Researcher: The target is the catalytic subunit of molybdopterin synthase from Gammaproteobacteria. The site spans helices, strands and loops, mixing nonpolar side chains with charged ones.

The target sequence is: MLKQEISIQTDDFSLADEVALLEKDNVTDGAVVTFTGRVRNNNNGNSVTTLTLEHYPGMTEKSLAKIIIQAKERWNIGRVKVIHRIGELSIGDQIVFVGVTSKHRQDAFAANEFIMDYLKVKAPFWKKEQITDDGQTSENWLDAKNSDSDKADLWS

The starting design, a 91-residue minibinder, is: MTEAERREERRQEYQRQGHEMMEKVAAGYLDGDPKKFAREARKFLKHFAKHIPKADADRVDRHLDAGETEEAIDAMLEVFESGPFDPDANQ

Modeller: Every structure and binding outcome here comes from computation, not from measurement.

Researcher: Binder H19 hydrogen-bonds to target Y56 and the F125 backbone, binder D74 pairs with target K62, and binder E81 contacts target Y118 and K122. What do H19→Q, D74→L and E81→V do together?

Modeller: Predicted affinity decreases, and no reliable binding arrangement emerges. Lost polar contacts may be responsible, but no single substitution can be blamed. The starting design stays.

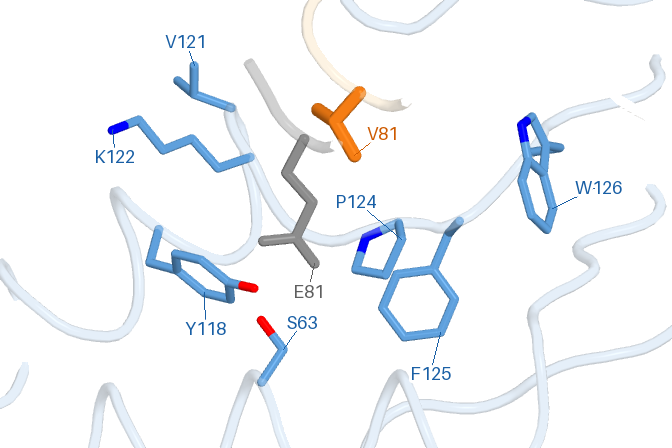
E81→V near target Y118, K122 and W126, with the old side chain gray, the new one orange and target residues blue. Throughout, dashed lines are the polar contacts of just the one model drawn; the text counts only contacts that most of the models share.

Researcher: Y29, on binder helix 1, rests against target K62. What about Y29→T?

Modeller: Predicted affinity is essentially unchanged, so tyrosine stays. Threonine lies against target M59 instead, perhaps trading one modest contact for another.

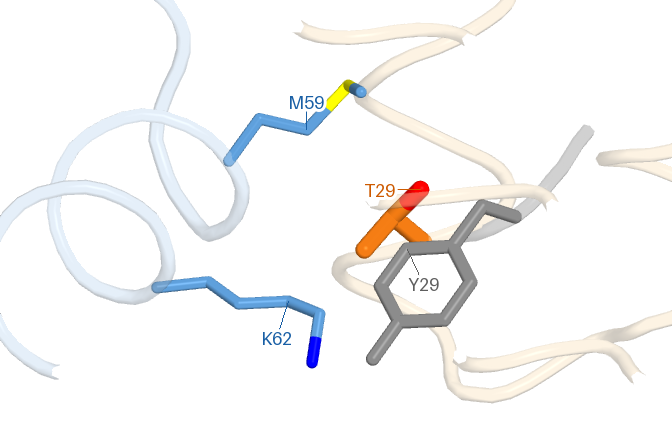
Y29→T beside target M59 and K62.

Researcher: E70, on binder helix 4, forms a salt bridge with target K62. How does E70→K fare?

Modeller: It is inferior by the score and is dropped. The binder cannot be placed with confidence, plausibly because an attraction to that lysine becomes a repulsion.

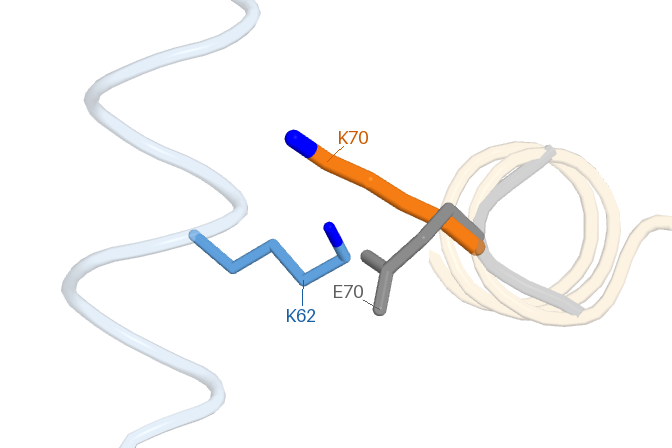
E70→K near target K62, with the variant laid onto the earlier design's pose.

Researcher: On the same helix, I73 touches target M59 and K62. What follows from I73→A?

Modeller: A large predicted gain makes this the best design so far. Alanine keeps both contacts, while binder A26 and L30 now reach target Y56 and P57, respectively. The smaller side chain probably lets the binder's helices settle closer, although binder E23 also ends up near the like charge of target E54.

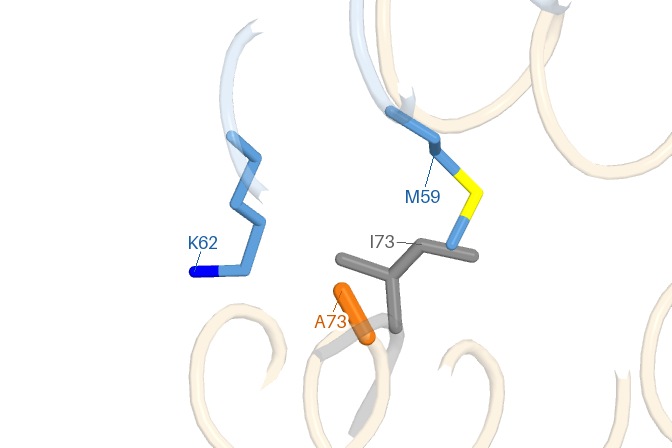
I73→A beside target M59 and K62.

Researcher: Binder R11, in helix 1, now only grazes target W141 and D143. And R11→Y?

Modeller: The variant is level by the score and is not kept. Tyrosine hydrogen-bonds to target D143 and leans on it, but binder P84 loses its contact there, so the effects may cancel.

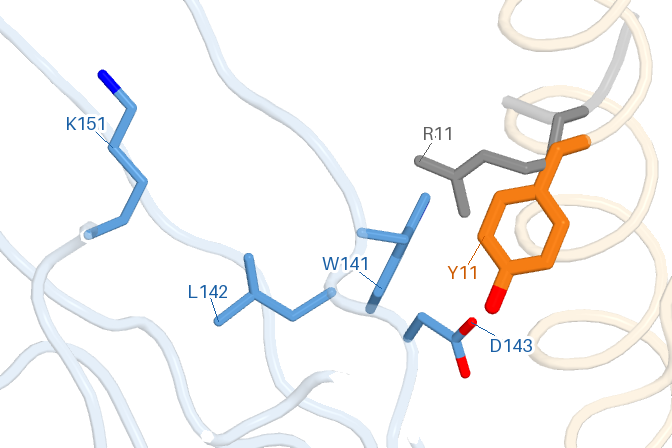
R11→Y near target W141, L142 and D143.

Researcher: A26, also in helix 1, sits against target Y56 and M59. What does A26→S do?

Modeller: Predicted affinity increases, and serine is carried forward. It still touches target Y56 and adds hydrogen bonds to the backbone of Y56 and P57. A small hydroxyl group seems well suited to satisfying this loop's backbone without crowding it.

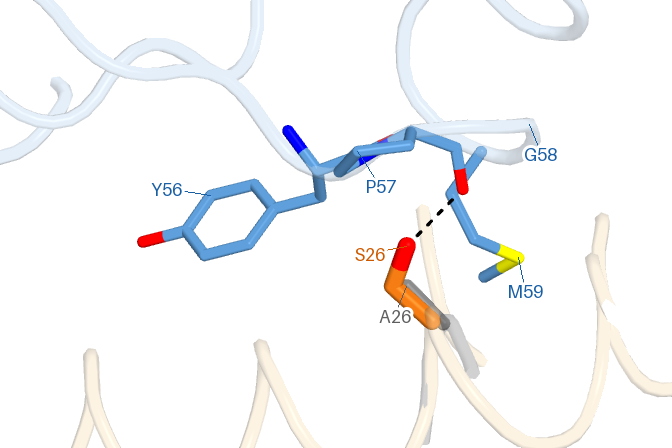
A26→S beside target Y56, P57, G58 and M59.

Researcher: G83, in a binder loop, just brushes target K145. What about G83→M?

Modeller: There is no appreciable predicted change, so glycine remains. Methionine finds no lasting contact with the target, which likely explains why it adds nothing.

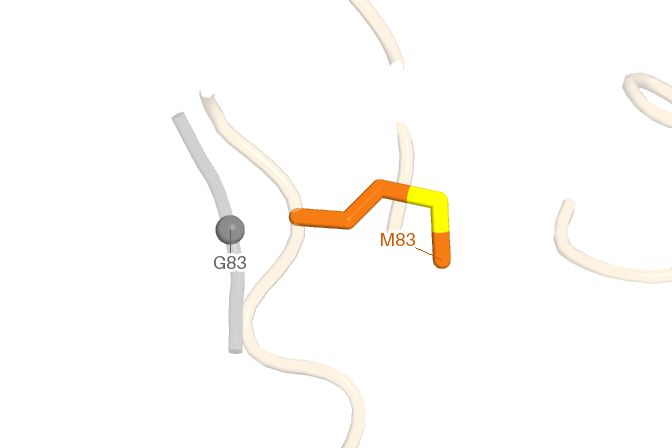
G83→M, with no target residue close enough to be drawn.

Researcher: Binder E81, in helix 4, now hydrogen-bonds to target S63 and Y118. How does E81→K compare?

Modeller: It brings a predicted loss and is set aside. The binder shifts, with the lysine bonding to the backbone of target A123 and F125 and touching W126. Binder Q12 loses its contact with target W141, and binder L77 those with target K62 and S63. The new bonds apparently fail to make up for the disturbed fit.

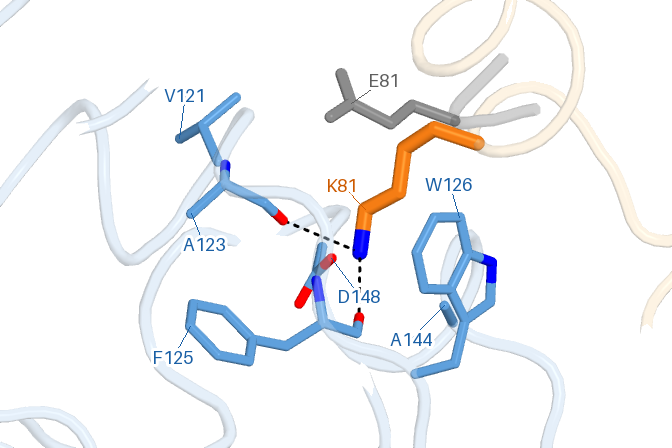
E81→K near target A123, F125 and W126, with the old binder laid onto the new pose.

Researcher: Binder Y29 now lies across target G58, M59 and K62. What happens with Y29→Q?

Modeller: Predicted affinity decreases sharply, and tyrosine is retained. No dependable pose shows why. Glutamine's polar amide may cover this patch poorly, whereas threonine, tolerated in the starting design, at least offers a methyl group.

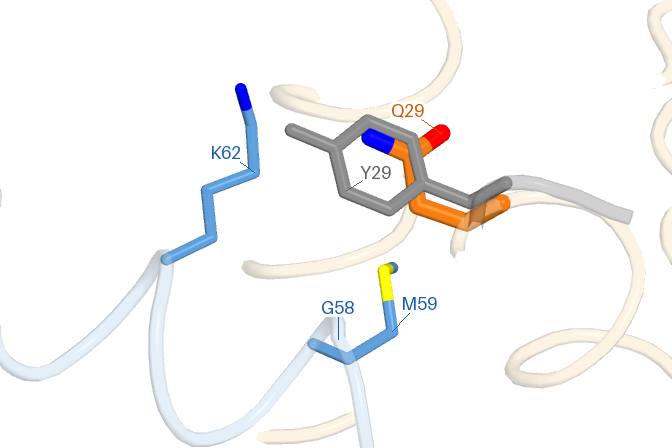
Y29→Q beside target G58, M59 and K62.

Researcher: E23, on binder helix 1, leans on target Y56. And E23→L?

Modeller: This variant is superior by the score and becomes the best design so far. Leucine touches the same tyrosine. It probably offers the ring a better nonpolar partner, while removing a negative charge near target E54.

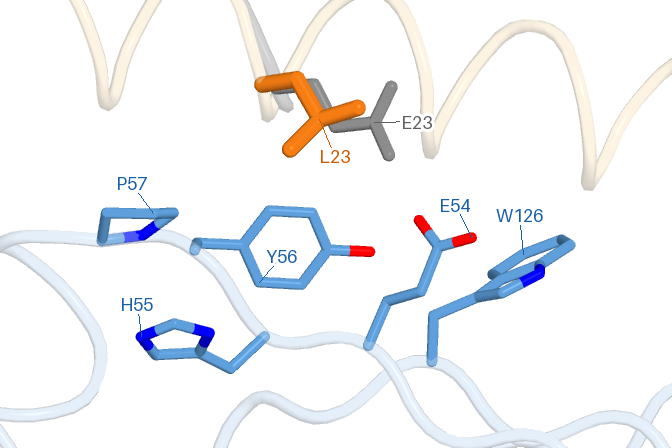
E23→L near target E54, Y56 and P57.

Researcher: Binder H19, a turn away, now hydrogen-bonds to target E54 and Y56 and nestles against both and W126. What does H19→A do?

Modeller: The result is a predicted loss, so histidine stays. Alanine touches only target W126, and binder S26 also loses its bonds to the target backbone. That suggests histidine helps position this stretch of helix 1 as well as making its own bonds.

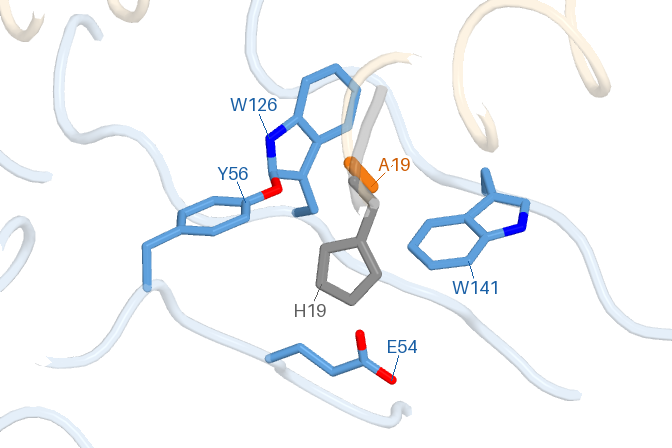
H19→A among target E54, Y56, W126 and W141.

Researcher: The backbone of binder G83 now hydrogen-bonds to target K145. What about G83→A?

Modeller: Predicted affinity holds about steady, and the substitution is not adopted. Alanine has no persistent target contact, but binder D74 gains a salt bridge to target K66, possibly compensating.

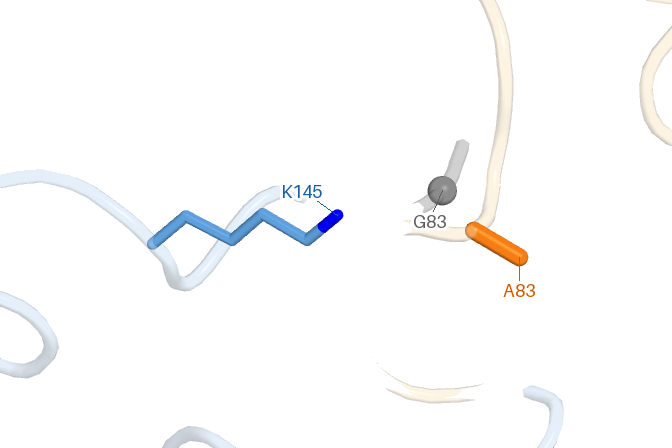
G83→A near target K145.

Researcher: Binder Y29 still covers target G58, M59 and K62. How does Y29→R fare?

Modeller: Predicted affinity decreases, leaving tyrosine in place. Arginine bonds to the backbone of target G58 and touches M59 and K62, but brings a positive charge close to that lysine. Repulsion may outweigh the added bond.

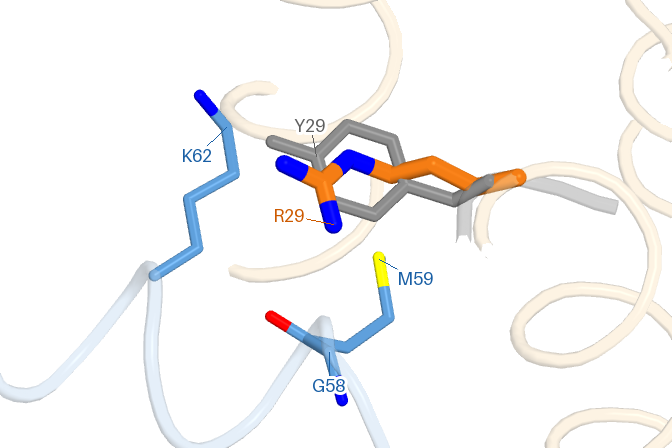
Y29→R beside target G58, M59 and K62.

Researcher: In binder helix 4, M76 skims target M59 and E81 now forms a salt bridge with target K122, while binder G83 keeps its backbone bond to target K145. What do M76→F, E81→M and G83→M do together?

Modeller: They give a predicted gain, and all three are carried forward. Binder M81 lies along target K122, A123 and P124, and the backbones of binder M81 and M83 both bond to target K145. Binder F76 still hardly reaches target M59, but binder M22 and F37 now meet it. Broader nonpolar contact is a plausible reason. G83→M alone makes no difference in an earlier design, and no single substitution can take the credit here.

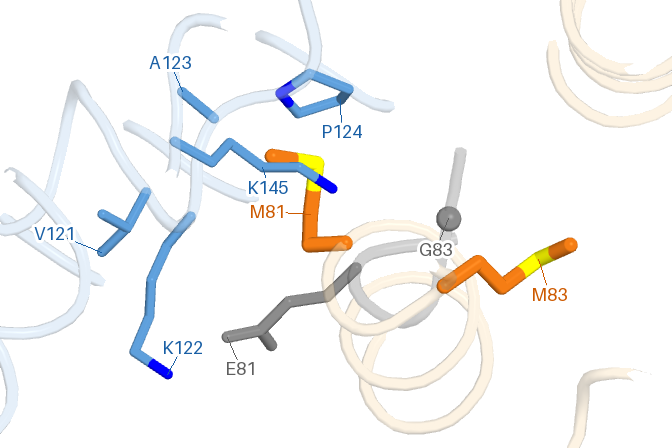
E81→M and G83→M near target K122, A123, P124 and K145.

Researcher: Binder L23 touches target Y56, binder E70 pairs with target K62, and binder D74 pairs with target K62 and K66. What about L23→Y, E70→Y and D74→T together?

Modeller: The variant is far inferior by the score and is discarded. Binder Y23 still touches target Y56, binder Y70 and T74 hydrogen-bond to target K62, the former through its backbone, and T74 touches target K66. Neutral contacts probably replace the salt bridges poorly, though the extra bulk at binder position 23 could also contribute.

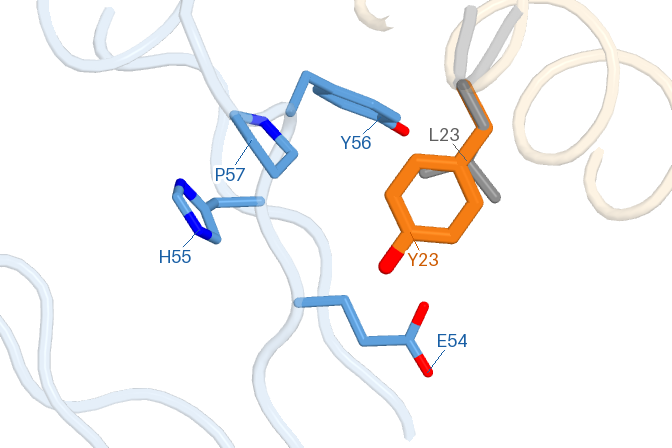
L23→Y near target E54, H55, Y56 and P57.

Researcher: Which design is best overall?

Modeller: The one carrying E23→L, A26→S, I73→A, M76→F, E81→M and G83→M. It shows a large predicted gain over the start, with a confidently modelled interface.

Its sequence is: MTEAERREERRQEYQRQGHEMMLKVSAGYLDGDPKKFAREARKFLKHFAKHIPKADADRVDRHLDAGETEEAADAFLEVFMSMPFDPDANQ

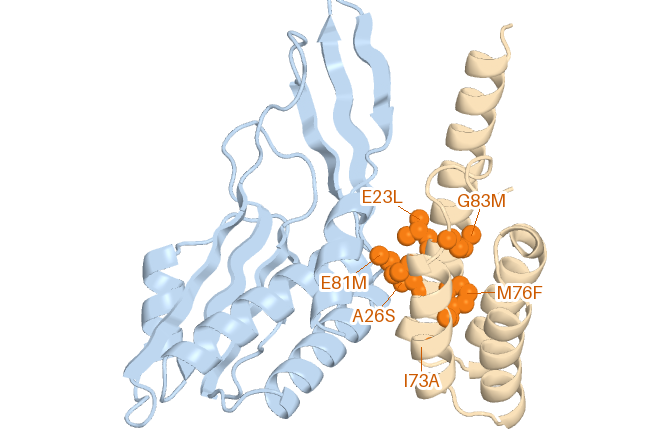
The whole final complex, with the target pale blue, the binder pale orange and side chains that differ from the start as orange spheres.

Researcher: What does this target want from a binder?

Modeller: Along binder helix 1, facing target E54 through K62, the predictions favor a hydrogen-bonding histidine at 19, a nonpolar leucine at 23, a small hydroxyl side chain at 26 and tyrosine at 29.

On helix 4, they favor a small residue at 73 and acidic residues facing target K62 and K66, with clearer support for binder E70 than for D74, which changes only in combinations. Nonpolar binder L77, F80 and M81 cover the area around target P124, though M81 is supported only as part of a group. Single substitutions at binder positions 11 and 83 matter little.

The predictions argue against positive charges at binder positions 29, 70 and 81, glutamine at 29, alanine at 19 and the bulk of isoleucine at 73.